Interviewer: The target is Perlucin-like protein from Crassostrea virginica: MCKPGWLKHERHCYFFNQTGNTWMNARTTCEENGGSLASIRSSEENSWIVNTFLPPWNSSLCSPEWWNCCQCWIGGNDMYEEGTFTWTSDNNTFGFVNWYPYEPSDTNNQDCVSICRDGHWADCSCGRVWPYICKAPTI

The starting nanobody, numbered sequentially along its chain, is: QVQLQESGGGLVQAGGSLRLSCAASGNTKGIRAMGWYRQAPGKEREFVAGIFFKHTLYADSVKGRFTISRDNAKNTVYLQMNSLKPEDTAVYYCAAADFHSSGIYWGQGTQVTVSS

Designer: All structures and binding outcomes here are computed predictions, not laboratory measurements.

Interviewer: The first mutant is H55V/A97S/S101Y/I104L. On the target, His55 contacts Trp57 and hydrogen-bonds to Asp118, Ala97 and Ile104 lie against Trp67, and Ser101 grazes Arg128. What happens?

Designer: Affinity is expected to stay about level, so the starting design remains the running best. Val55 keeps only the Trp57 contact, Ser97 and Leu104 still meet Trp67, and Tyr101 finds no steady partner. The bond to Asp118 seems dispensable.

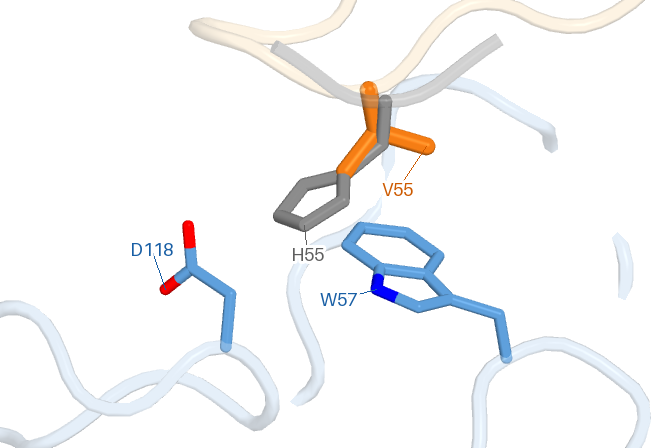
H55V beside target Trp57 and Asp118, with the old side chain gray, the new one orange and target residues blue. These views use one predicted model apiece and draw its polar contacts as dashes; a bond that most other predictions lack is treated as absent in the text.

Interviewer: What about G35R/F53L? Gly35 brushes the target's Trp66, while Phe53 in CDR2 rests on its Tyr100, Pro101 and His120.

Designer: The pair is expected to reduce affinity. No reliable pose emerges; arginine may crowd a tight spot, or leucine may fit those rings poorly.

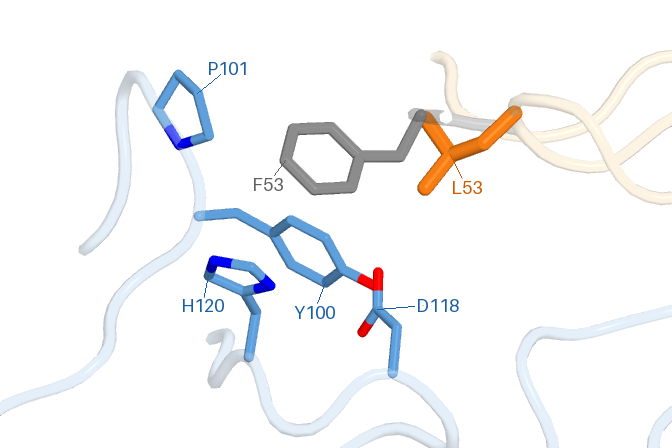
F53L near target Tyr100, Pro101 and His120.

Interviewer: F99Q replaces a CDR3 ring that contacts target Cys69, Tyr100 and Cys116.

Designer: Little change in affinity is expected, and it is not kept. Gln99 only skims the target's Cys69 and Arg128, suggesting that the ring contributes little here.

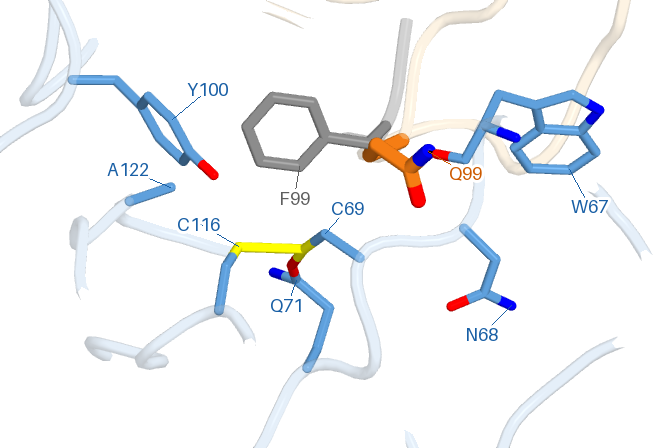
F99Q near target Cys69, Tyr100 and Cys116.

Interviewer: And F52V, where CDR2's phenylalanine lies against target Trp57, Cys69 and Tyr100?

Designer: Predicted affinity holds steady, as does the running best. Val52 meets target Trp57, Trp66 and Trp67, perhaps offsetting the hydrogen bonds lost from the binder's His55 and His100.

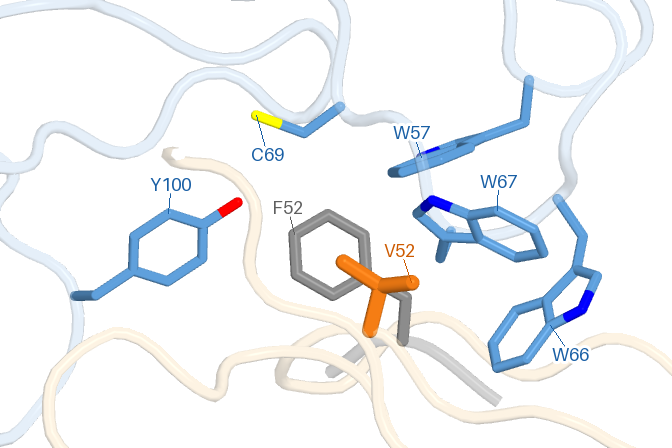
F52V among target Trp57, Trp66, Trp67, Cys69 and Tyr100.

Interviewer: H55M/F99D changes the histidine bonded to target Asp118 and the ring beside target Cys69 and Tyr100.

Designer: This is expected to reduce affinity, and the pose becomes uncertain. Both positions have tolerated neutral replacements, so I suspect aspartate's charge among nonpolar groups, though neither mutation is isolated.

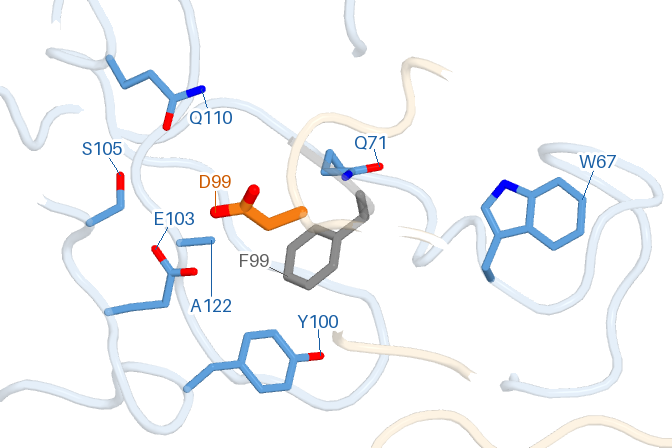
F99D, laid onto the earlier pose, near target Trp67, Tyr100 and Glu103.

Interviewer: How does G50S/F53G/H55N/S101N fare? Gly50 and Ser101 lightly touch target Trp66 and Arg128, Phe53 covers the Pro101 patch, and His55 bonds to Asp118.

Designer: Reduced affinity is expected, with no dependable pose. Removing the binder's Phe53 side chain is a plausible cause, but four mutations share the result.

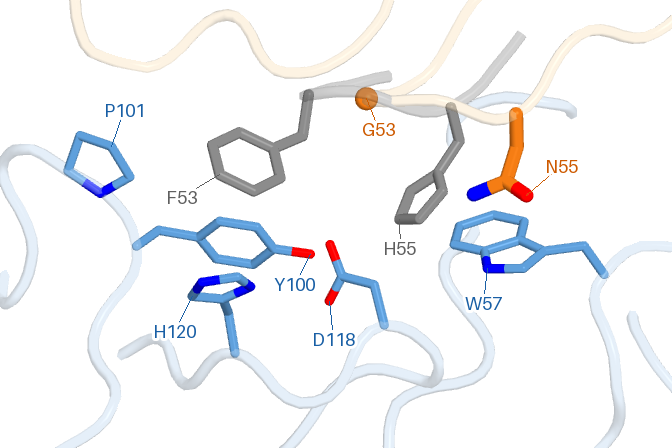
H55N and F53G near target Trp57, Tyr100, Pro101, Asp118 and His120.

Interviewer: A97V/S102F is in CDR3, where Ala97 meets target Trp67 and Ser102 only just reaches Arg128.

Designer: It is expected to enhance affinity and becomes the running best. Val97 stays on the target's Trp67, while Phe102 lies against both Trp67 and Arg128. Larger nonpolar side chains probably bury more surface, and an aromatic face suits arginine's flat, charged end.

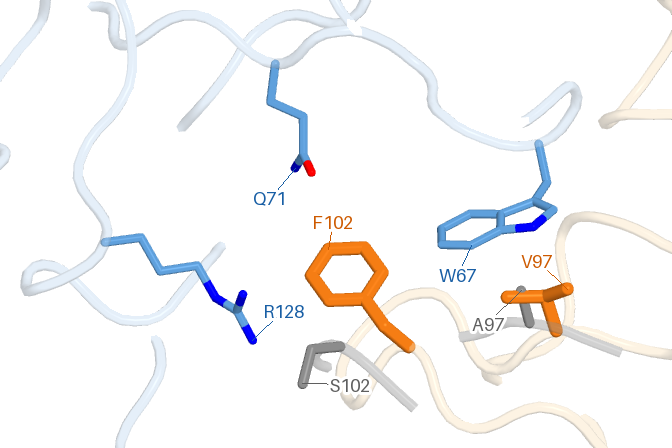
S102F and A97V with target Trp67 and Arg128.

Interviewer: Then K29R/R32N/H55R/D98E? On the target, Lys29 touches Tyr102, and Arg32 contacts Tyr100, bonds to Pro101's backbone and salt-bridges Glu103. His55 still bonds to Asp118, and Asp98 has no steady partner.

Designer: Together they are expected to enhance affinity, so all four enter the running best. Arg29 hydrogen-bonds to the target's Pro104 backbone, Asn32 hydrogen-bonds to its Glu103, Arg55 rests on its Trp57, and Glu98 grazes its Ser105. The binder's Gly30 gains a backbone-to-backbone bond with target Tyr102, and its His100 bonds to Asp111. CDR1 may sit more snugly, though no single mutation can take credit.

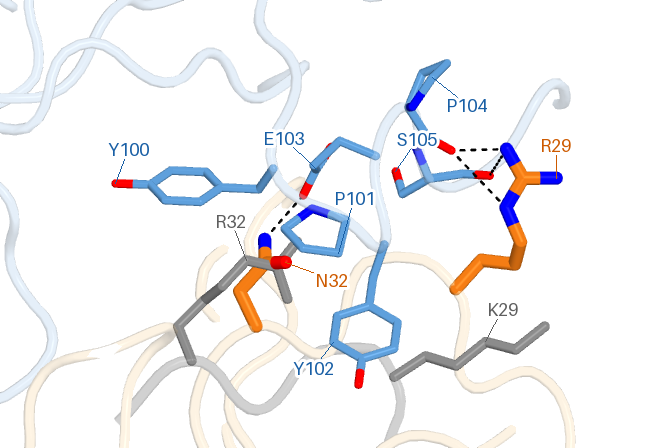
R32N and K29R along the target loop from Tyr100 to Ser105.

Interviewer: Consider R55L/H100L. Arg55 leans on target Trp57; His100 bonds to target Asp111 and the Ser125 backbone, and touches Asn109, Asp123 and Cys124.

Designer: That is expected to reduce affinity sharply. No trustworthy pose remains. Position 55 has accepted valine, so the likelier cause is leucine at 100, whose side chain cannot hydrogen-bond in that polar pocket.

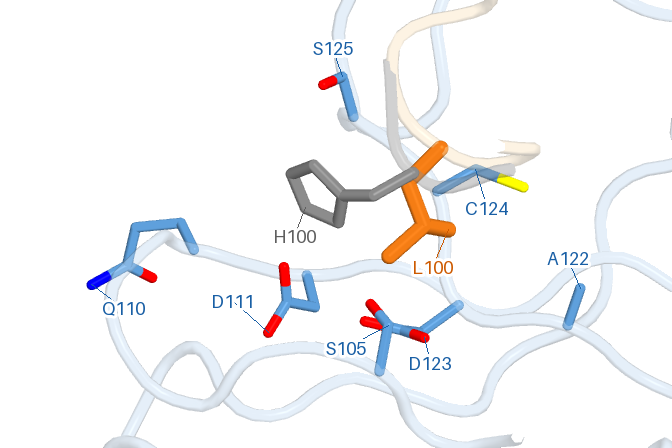
H100L, laid onto the earlier pose, near target Asp111, Asp123, Cys124 and Ser125.

Interviewer: In N32I/I51W, Asn32 starts out touching target Tyr100 and bonded to Glu103, and Ile51 hardly reaches Trp66.

Designer: The mutant is expected to reduce affinity. Ile32 keeps only the target's Tyr100, and Trp51 adds no real contact. The binder's Arg70 also leaves target Tyr102, and its Ser101 loses a backbone bond to Arg128. Depriving Glu103 of a hydrogen-bond donor probably contributes.

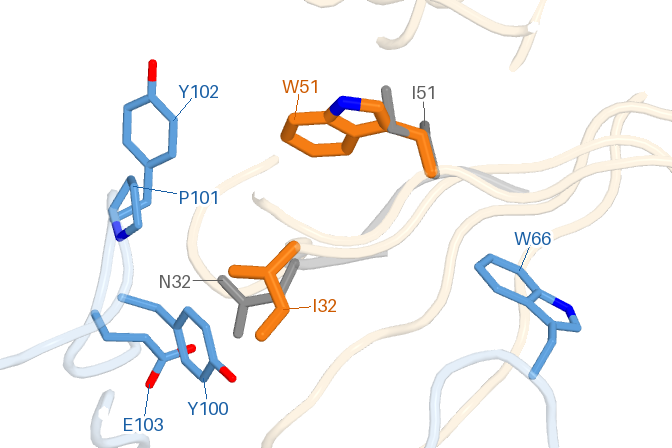
N32I and I51W with target Trp66, Tyr100 and Glu103.

Interviewer: What of G30Y/M34E? Gly30 pairs its backbone with target Tyr102, and Met34 brushes Trp66.

Designer: A large reduction in affinity is expected, without a credible pose. Tyrosine may disrupt the backbone pairing, and glutamate puts charge where nanobodies usually bury a side chain.

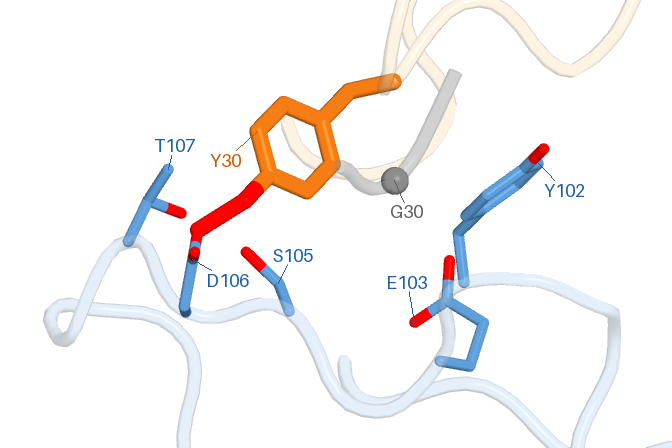
G30Y near target Tyr102, Ser105 and Asp106.

Interviewer: G30S/N32S/F99V/S101G alters residues that bond to target Tyr102, Glu103 and Arg128, plus Phe99, now against target Trp67 and Ala122.

Designer: Expected affinity falls steeply, and the pose is unresolved. Several supports change at once, so the cause is unclear, although Gly30 is again among them.

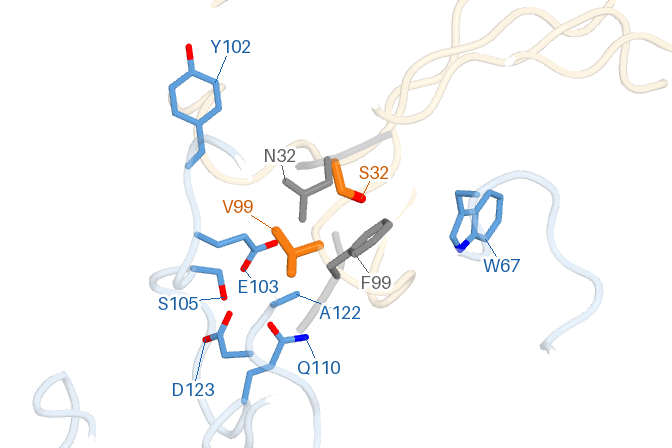
F99V and N32S near target Trp67, Glu103 and Ala122.

Interviewer: And F53H alone, at the ring on target Tyr100, Pro101 and His120?

Designer: It is expected to leave affinity essentially unchanged, so Phe53 stays. Histidine keeps all three contacts and adds a hydrogen bond to target His120. Given the leucine and glycine mutants, a flat ring may be what matters.

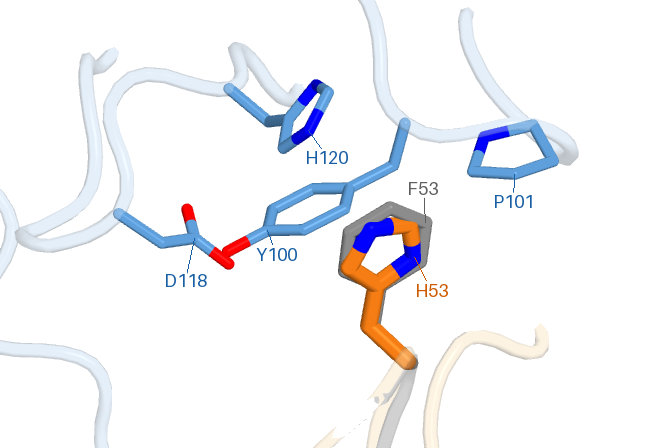
F53H against target Tyr100, Pro101 and His120.

Interviewer: R29Y/G30I/N32R/H100Q changes the CDR1 residues bonded to target Pro104, Tyr102 and Glu103, and the histidine bonded to Asp111.

Designer: This combination is expected to reduce affinity greatly. Tyr29 moves to the target's Tyr102, Ile30 has no steady contact, and Arg32 bonds to its Gln71. Gln100 finds other hydrogen bonds but loses target Asp111 and Ser125. The replacements apparently cannot make up for the original network.

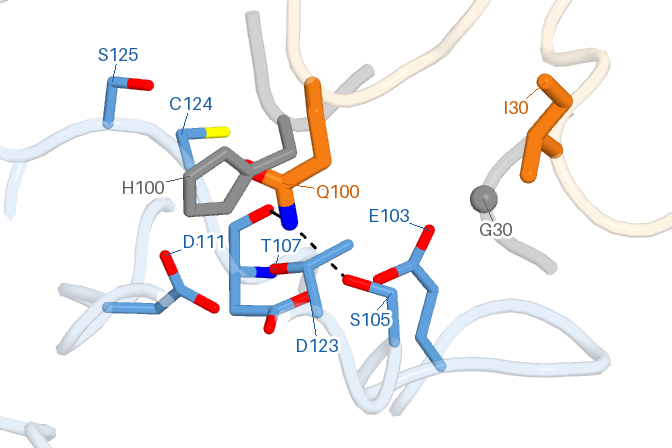
H100Q and G30I near target Ser105, Thr107, Asp111 and Asp123.

Interviewer: What does S101D do, where serine's backbone bonds to target Arg128?

Designer: It is expected to enhance affinity and joins the running best. Asp101 hydrogen-bonds to target Ser125, and the binder's His100 gains a bond to Thr107. The carboxylate is a good acceptor and may also benefit from the nearby positive charge of Arg128.

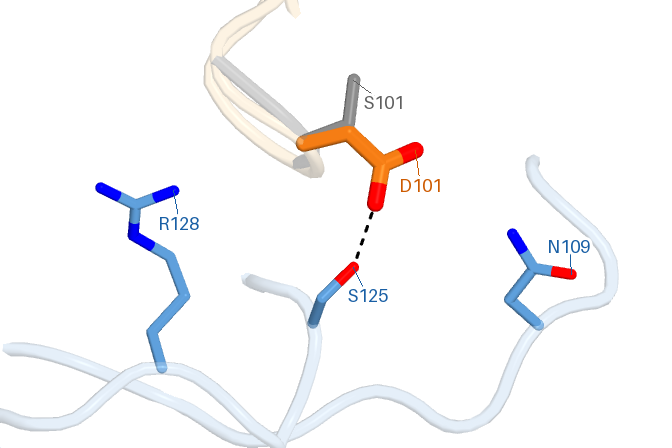
S101D near target Ser125 and Arg128.

Interviewer: L57S changes a CDR2 leucine that rests on target Trp66.

Designer: Enhanced affinity is expected, making this the running best. Ser57 scarcely touches the tryptophan, so the contacts do not explain the gain.

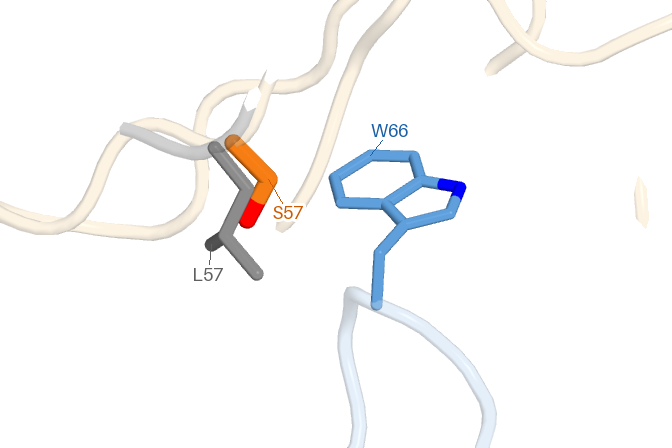
L57S beside target Trp66.

Interviewer: And G30F, at the glycine whose backbone pairs with target Tyr102?

Designer: On its own it is expected to reduce affinity substantially. Phe30 lies against target Ser105, Asp106 and Thr107, but the backbone pairing disappears, and the binder's Arg29 loses its hold on Pro104 and Ser105. Every mutant replacing Gly30 fares much worse, suggesting that this close approach needs glycine's size or flexibility.

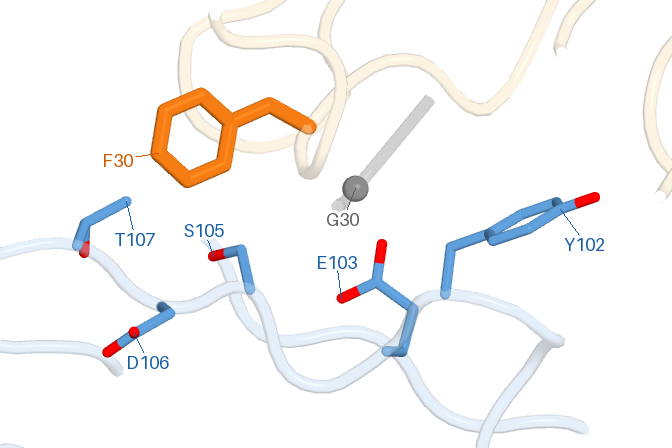
G30F near target Tyr102, Ser105, Asp106 and Thr107.

Interviewer: Which design comes out best overall?

Designer: The one carrying K29R/R32N/H55R/L57S/A97V/D98E/S101D/S102F, which has a confidently modelled interface and is expected to enhance affinity greatly over the start: QVQLQESGGGLVQAGGSLRLSCAASGNTRGINAMGWYRQAPGKEREFVAGIFFKRTSYADSVKGRFTISRDNAKNTVYLQMNSLKPEDTAVYYCAAVEFHDFGIYWGQGTQVTVSS

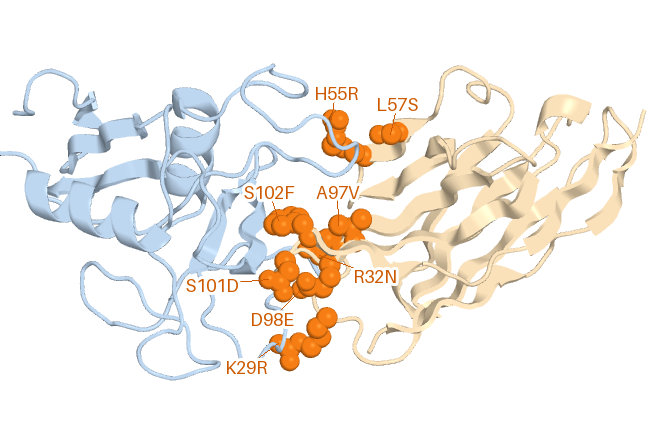
The final complex, with the target pale blue, the binder pale orange and side chains that differ from the start as orange spheres.

Interviewer: What does this target want from a binder?

Designer: The predictions favor close polar contact with the target loop from Tyr100 to Asp106. In the binder, that means glycine at 30, hydrogen-bond donors such as Arg29 and Asn32, and a flat ring at 53.

They also favor covering the target's Trp66 with the binder's Tyr37 and Phe47, and its Trp67 with nonpolar residues at 52, 97, 99 and 104. In CDR3, His100 suits the polar pocket around target Asp111, aspartate suits 101, and Phe102 finishes against target Cys124, Arg128 and Trp130. Binder position 55 seems tolerant, and serine is favored over leucine at 57.

Avoid replacing Gly30 above all. With less certainty, since these mutations come in combinations, avoid nonpolar residues at 32 and 100, losing the ring at 53, and charges at 34, 35 or 99.